# Nanobody edits against a Eubacterium HTH domain-containing protein

The target is an HTH domain-containing protein from Eubacterium, or possibly one domain of it.

Target sequence: MSRYNKIHRILDIFYMGLNDKYFSTQELSYKYNVSKKTVSRDINEIRSFLSEYRDIIGNAEIVYDRKKQKYHMVYYDYSVQSHSSTCDE

Starting nanobody, numbered sequentially rather than by an antibody scheme: QVKLQESGGGLVQPGGSLRLSCASSVPLSSLSAAGWYRQAPGKQRELVAGIHRDGSLNYADSVKGRFTISRDDAKNTVFLQMNSLTTEDTAVYYCNAFRRLRYLILEYWGQGTQVTVSS

The two are predicted to dock like this:
């Protein structure tokens, strides 16, 4: 039973978000060999971090894209609010 | 560094079977996981099946009971047995693998093999 520890998973998910990757709980459950519930908790930890640090690092969120059925990070500028129209892999 | 080569794709009628192979340039024991994704035209790439070094399995709900992932460490090969195929299984199938480093998980992809299910 090989498990990745929480710190490594959080860093990896955050890095994927910063690089405009899309990810699902099923895919990360496969990647890290942890339950989908564990992955959901990891994503929520990152969401909490982004919310707390919004005034420092900008208006970033992890959002769920219903068409792709995956999560990704969206980063909004305070001076420009726009929709992301990503439809890539 | 790690090279993955798929084979076994092709044209098959609905209800048919295919077996995909993914040959690895490194021992499978050096990979933390290996598996299969697929991408149909105009769709996102999606996980199909995965197998971890410890034997843990992941399957997409759409393929459970029809597809079986396995590995042969002596041949450095991961297999996907696909039974009861439907036209919705038509896609390019990609082999994927992970290698765990201390702080990162490296991801590797094959070039893909086309599976076409048509009547």
């Amino acid at each position: 039973m090989s498990r990745y520890n929480k710190i490594h998973r959080i860093l990896d998910i955050f890095y994927m978000g910063l690089n405009d990757k899309y990810f699902s709980t099923q895919e990360l459950s496969y990647k890290y060999n942890v339950s989908k519930k564990t992955v959901s908790r990891d994503i929520n930890e990152i969401r909490s971090f982004l919310s707390e640090y919004r005034d420092i690092i900008g208006n970033a969120e992890i959002v769920y894209d219903r068409k792709k059925q995956k999560y990704h990070m969206v980063y909004y500028d305070y001076s420009v609010q726009s929709h992301s129209s990503t439809c890539d892999e | 560094q790690v090279k993955l080569q798929e084979s076994g794709g092709g044209l098959v009628q609905p209800g048919g079977s295919l077996r995909l192979s993914c040959a690895s340039s490194v021992p499978l024991s050096s990979l933390s996981a290996a598996g299969w994704y697929r991408q149909a035209p105009g769709k996102q790439r999606e996980l199909v099946a995965g197998i971890h070094r410890d034997g843990s399995l992941n399957y997409a709900d759409s393929v459970k009971g029809r597809f079986t992932i396995s590995r042969d460490d002596a041949k450095n090969t991961v297999f996907l047995q696909m039974n009861s195929l439907t036209t919705e299984d038509t896609a390019v199938y990609y082999c994927n693998a992970f290698r765990r480093l201390r702080y990162l998980i490296l991801e590797y992809w094959g070039q893909g093999t086309q599976v076409t299910v048509s009547s």

All structures and effects on binding are computational predictions, not measurements.

## 1. N58Y

The CDR2 edit N58Y leaves predicted binding about the same as in the starting design. Binder N58 rests against target Y30, and the tyrosine keeps this contact while reaching target Q26 with a hydrogen bond. Elsewhere, binder Q44 gains a hydrogen bond to the target K68 backbone, but the backbones of binder G35 and R45 lose theirs to target Y30 and K70, respectively. Gains and losses may cancel, and the starting design remains the current lead.

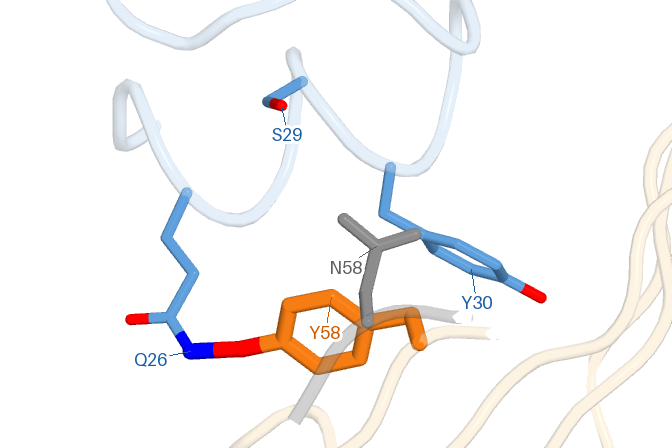
N58Y beside target Q26, S29 and Y30, with the old side chain in gray, the new one in orange and target residues in blue. Here and below, any dashes link polar atoms that lie close in one sampled model; the text counts only contacts that most of the models share.

## 2. D54L

With D54L, also in CDR2, the mutant is predicted to bind about as tightly as the current lead. The aspartate hydrogen-bonds to target N33, whereas the nonpolar leucine only grazes it. Binder H52 also loses its contacts with target Y30. These losses have little apparent cost, for reasons the contacts do not reveal. The edit is not kept.

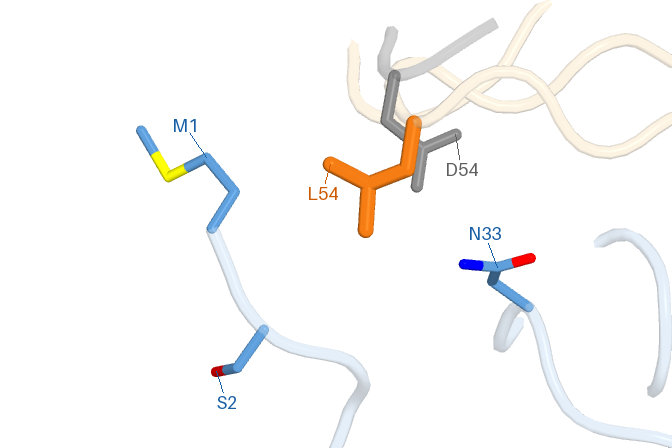
D54L with target M1, S2 and N33.

## 3. D54E

D54E makes no appreciable difference to predicted binding. Glutamate preserves the charge but is longer, and it too gives up the hydrogen bond to target N33, while binder H52 again loses hold of target Y30. Since a charged and a nonpolar replacement behave alike, binder position 54 probably contributes little. The current lead is unchanged.

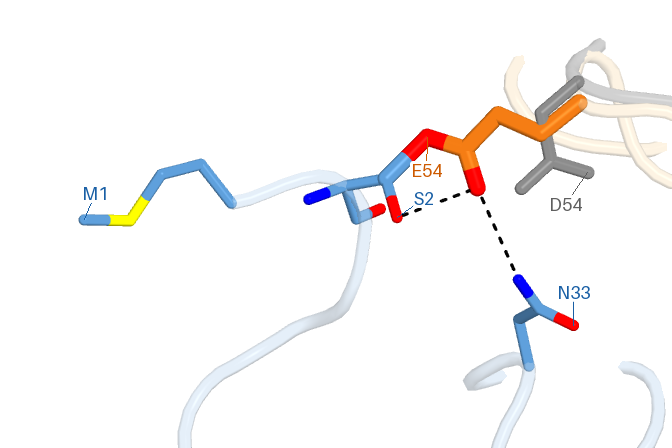
D54E with target M1, S2 and N33.

## 4. N96K

The CDR3 mutant N96K is predicted to bind far more weakly. Binder N96 lies against target Y30 and hydrogen-bonds to it, but the lysine mutant cannot be placed reliably on the target, so its contacts are unknown. A short, neutral amide plausibly fits beside this tyrosine where a long, charged side chain does not. N96 is retained.

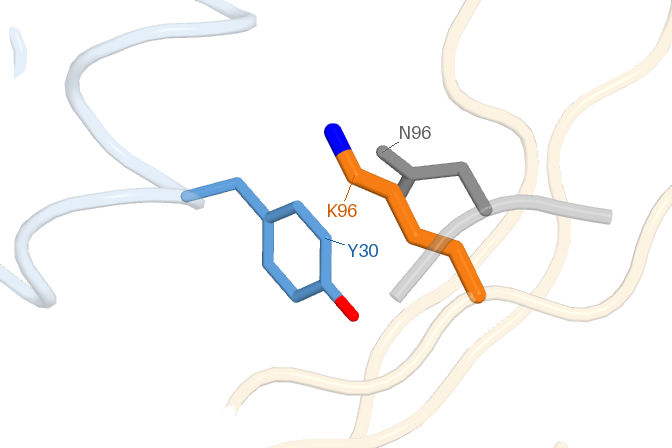
N96K with target Y30.

## 5. H52N+R100I+L104S

Combining H52N in CDR2 with R100I+L104S in CDR3 gives a mutant that is predicted to bind more tightly. Binder N52 keeps the histidine's hydrogen bond to the target Y30 backbone and its contact with target N33, although it no longer lies against Y30. Binder R100 leaned on target Y4, whereas I100 only brushes target M1, Y4 and K31. Binder S104 lightly touches target Y4, where the leucine had no lasting contact.

The contacts do not readily explain the improvement, and no single edit can be credited. All three are carried forward in the current lead.

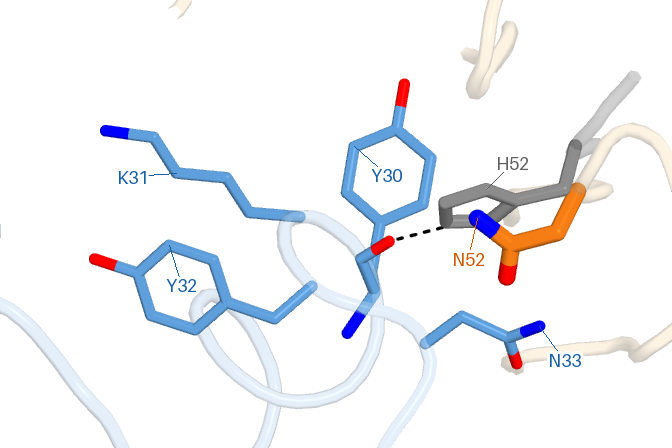
H52N with target Y30, K31, Y32 and N33.

## 6. A33G+R53T+F98H

The mutant A33G+R53T+F98H, with an edit in each CDR, is predicted to bind far more tightly. Binder H98 lies against target Y30 and K31 as the phenylalanine did, and adds hydrogen bonds to their backbones and to the Y30 side chain. Binder G33 gives up most of the alanine's contact with target Y30, while binder T53 meets target M1 where the arginine had no steady partner. In the framework, binder Y37 settles against target E27 and Y30, and binder Q44 bonds to the target D20 backbone.

Histidine offers a flat ring with polar nitrogens, which may suit a site that is both aromatic and rich in hydrogen-bonding groups. Its effect is not isolated, however. The whole mutant becomes the current lead.

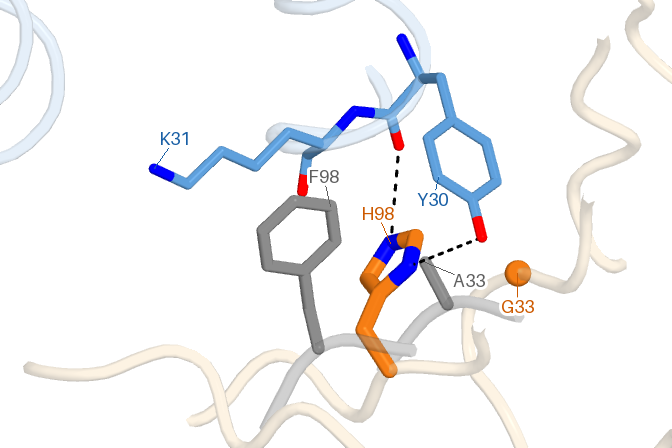
F98H and A33G with target Y30 and K31.

## 7. G50L+T53H+Y103Q

G50L+T53H+Y103Q is predicted to bind much more weakly than the current lead. In CDR2, binder L50 presses on target Y30, which the glycine hardly reached, and binder H53 contacts target N33 as well as M1. In CDR3, Q103 keeps the tyrosine's contact with target H8 and adds a hydrogen bond.

Despite these additions, binder G35 loses its backbone hydrogen bond to target Y30, and binder Y37 separates from target E27 and Y30. Bulk at position 50 may push the target tyrosine out of its seat, though the other edits could contribute. None is kept.

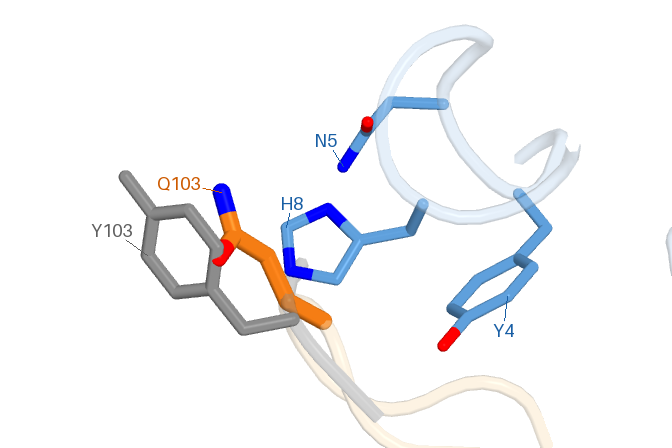
Y103Q with target Y4, N5 and H8.

## 8. G50K+S104D+I105F

Far weaker binding is predicted for G50K+S104D+I105F, and no dependable arrangement of the complex emerges. In the current lead, binder G50 and S104 only skim target Y30 and Y4, respectively, while binder I105 nestles against target Y4, K31 and Y32. Lysine may crowd target Y30, or the rigid phenyl ring may fit poorly where isoleucine sat. These possibilities cannot be separated, and the mutant is dropped.

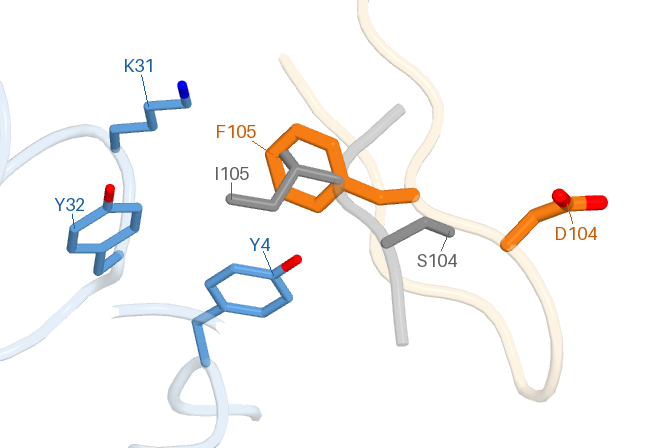
I105F and S104D, overlaid on the earlier design's pose, with target Y4, K31 and Y32.

## 9. N58L

With N58L alone, the nanobody is predicted to bind more weakly. In the current lead, binder N58 touches target Q26 and hydrogen-bonds to target S29 and K36. Leucine contacts target S29, Y30 and K36 but cannot make those bonds, and binder N52 shifts its hydrogen bond from the backbone of target Y30 to that of S29.

The loss of polar partners is a likely cause. This is compatible with the neutral result of N58Y, since tyrosine can still hydrogen-bond, although that edit was made in the starting design. N58 stays.

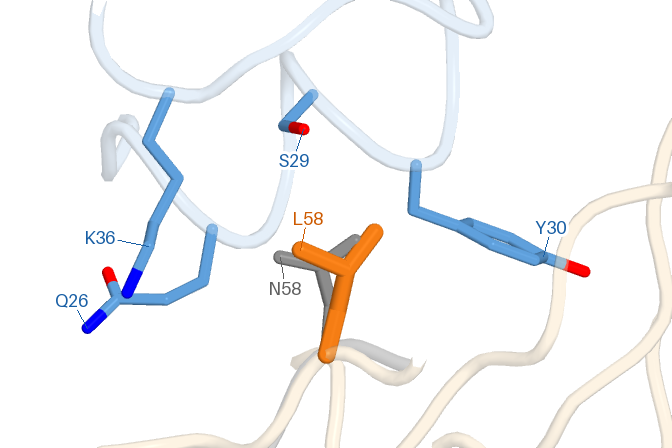
N58L with target Q26, S29, Y30 and K36.

## 10. G50L+S56A+N96D

The mutant G50L+S56A+N96D is predicted to bind far more weakly, and its position on the target is uncertain. Before the edits, binder N96 hydrogen-bonds to target Y30, binder G50 sits just within reach of the same residue, and binder S56 grazes target N33. Added bulk and a new negative charge therefore arrive around the same tyrosine, and either could disrupt the site. The current lead stands.

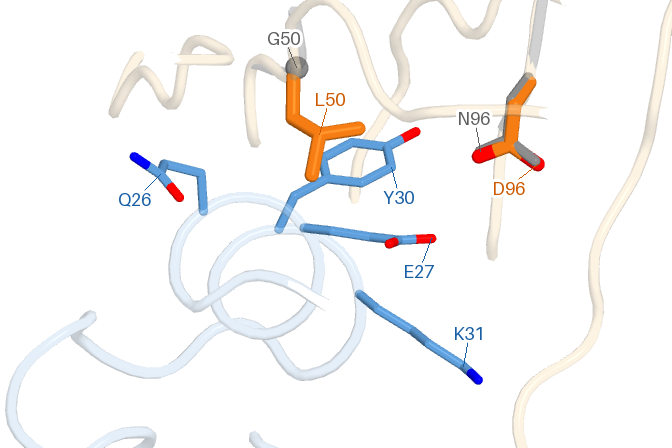
G50L and N96D, overlaid on the earlier design's pose, with target Q26, E27, Y30 and K31.

## 11. N52Y+H98W+Y103I

For N52Y+H98W+Y103I, predicted binding is much weaker, with no trustworthy model of the complex. Binder N52 and H98 both hydrogen-bond to the target Y30 backbone in the current lead, and binder Y103 rests on target H8. Histidine at 52 and phenylalanine at 98 were accommodated earlier, so the difficulty may be the greater size of the new rings rather than aromatic character itself. The share of Y103I is unknown, and all three edits are discarded.

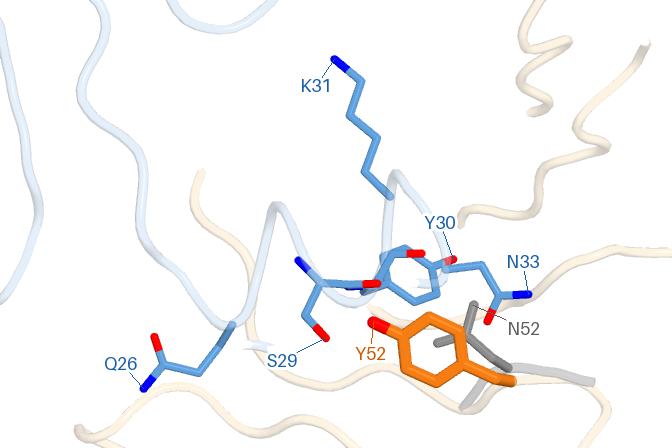
N52Y, overlaid on the earlier design's pose, with target Q26, S29, Y30, K31 and N33.

## 12. G33N+D54N+I100P

G33N+D54N+I100P is predicted to bind far more weakly. Binder N33 moves into closer contact with target Y30 than the glycine and bonds to its backbone, while binder position 54 remains peripheral. Binder I100, which in the current lead touches target S2, Y4, Y32 and N33, keeps only S2 as a proline. In the framework, binder Q44 loses its bonds to the target D20 and Y22 backbones, and binder E46 loses its salt bridge with target K70.

Proline may reshape CDR3, and a larger residue at binder position 33 may shift the docking. The edits are not retained.

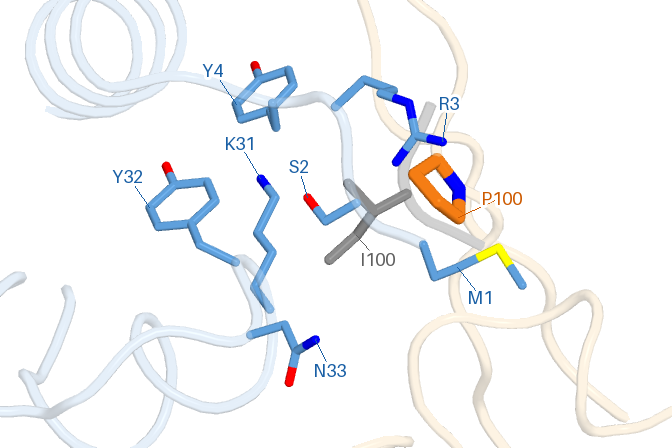
I100P with nearby target residues, including S2, Y4, Y32 and N33.

## 13. G50L+D54S+N58L

A nanobody with G50L+D54S+N58L, all in CDR2, is predicted to bind much more weakly and has no well-defined placement. The edits remove the amide of binder N58 that bonds to target S29 and K36, and again add bulk beside target Y30. Binder D54 had only marginal contact with target M1 and N33. The drop exceeds that of N58L alone, and the earlier tolerance at position 54 makes G50L the likelier additional cause. The current lead is kept.

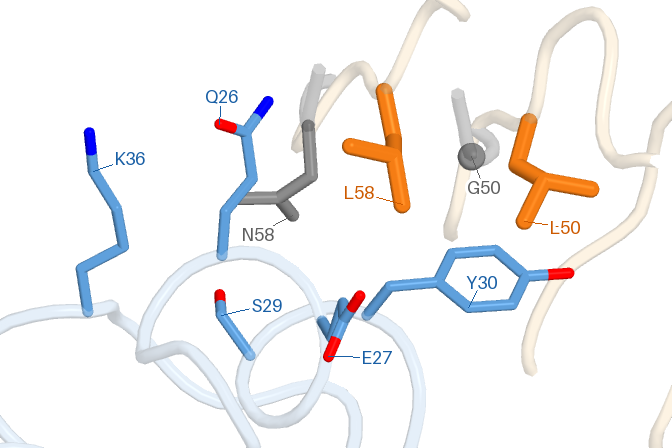
N58L and G50L with target Q26, E27, S29, Y30 and K36.

## 14. G50M+L101R+R102K

G50M+L101R+R102K is predicted to bind far more weakly, and its contacts cannot be assigned. In the current lead, binder L101 only brushes target Y4, and binder R102 lightly touches target Y4, N5 and H8. Suspicion thus falls on the methionine near target Y30, especially as every mutant replacing binder G50 has fared poorly. An effect on CDR3 shape is also possible. The mutant is set aside.

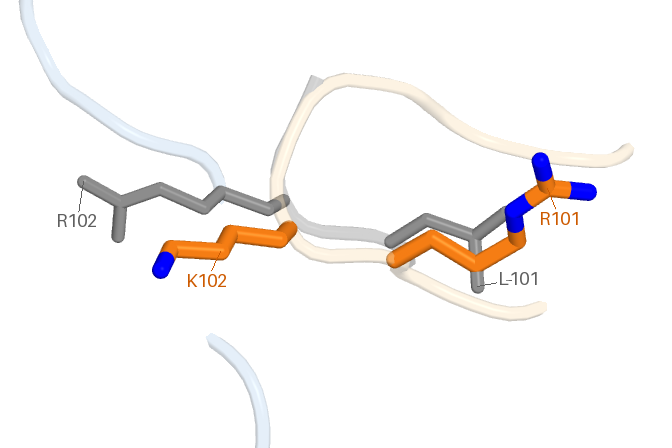
R102K and L101R, overlaid on the earlier design's pose, with no target residue close enough to be drawn.

## 15. Y103T

The CDR3 mutant Y103T is predicted to bind more tightly. Threonine preserves the tyrosine's contact with target H8, and neighboring binder R102 gains a backbone-to-backbone hydrogen bond with target N5. The smaller side chain may let the loop lie closer to the target's N-terminal segment.

The gain comes even though binder T53 leaves target M1, binder N96 loses its backbone bond to target Y30, and binder H98 loses its bond to the target K31 backbone. Y103T joins the current lead.

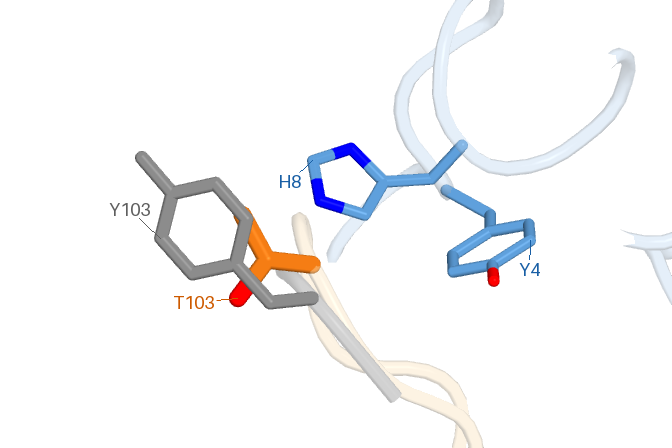
Y103T with target Y4 and H8.

## 16. G33L+Y59F+L101I

With G33L+Y59F+L101I, the nanobody is predicted to bind far more weakly. Binder L33 presses against target Y30 and N33, where glycine only skimmed Y30. Binder F59 grazes target Q26 as the tyrosine did, and binder I101 loses the leucine's faint contacts with target S2, R3 and Y4.

Binder N52 switches its bond from the backbone of target Y30 to that of S29, while binder Q44 loses its bond to target D20 and binder L47 leaves target Q26. As with G33N, added bulk may displace the interface, but neither edit is tested alone. The current lead is unchanged.

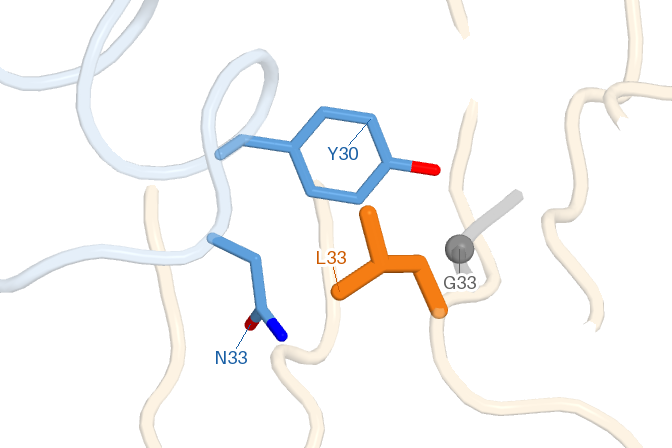
G33L with target Y30 and N33.

## The resulting design and what the predictions favor

The best design is mutant 15, which carries A33G+H52N+R53T+F98H+R100I+Y103T+L104S. It is predicted to bind far more tightly than the starting nanobody, with a confidently modelled interface.

Final sequence: QVKLQESGGGLVQPGGSLRLSCASSVPLSSLSGAGWYRQAPGKQRELVAGINTDGSLNYADSVKGRFTISRDDAKNTVFLQMNSLTTEDTAVYYCNAHRILRTSILEYWGQGTQVTVSS

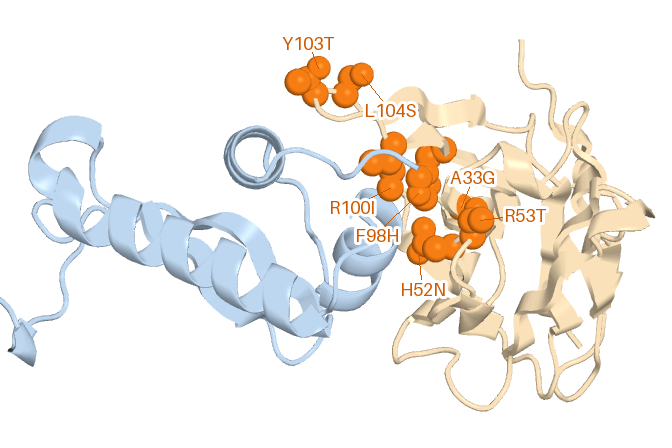
The whole final complex, with the target in pale blue, the binder in pale orange and side chains that differ from the start as orange spheres.

The predictions favor a binder that surrounds target Y30 without crowding it. Binder Y37 and L47 supply aromatic and aliphatic surface, while the G35 backbone and the compact polar residues N52, N96 and H98 supply hydrogen bonds. Nearby, binder position 58 favors a hydrogen-bonding side chain, with asparagine reaching target S29 and K36. Polar framework residues extend the interface: binder Q44 bonds to the target D20 and Y22 backbones, binder E46 pairs with target K70, and binder D61 bonds to target Q26.

In CDR3, the favored design places aliphatic I100 and I105 against target Y4 and Y32. Threonine is preferred to tyrosine at binder position 103, beside target H8, and comes with a backbone link from binder R102 to target N5. Binder position 54 appears tolerant.

The clearest edits to avoid are N96K and N58L, each of which weakens predicted binding alone. Evidence from combined edits also argues for keeping glycine at binder positions 33 and 50, and against larger rings at 52 and 98 or proline at 100. Around target Y30, the predictions favor leaving room and providing polar partners over adding bulk.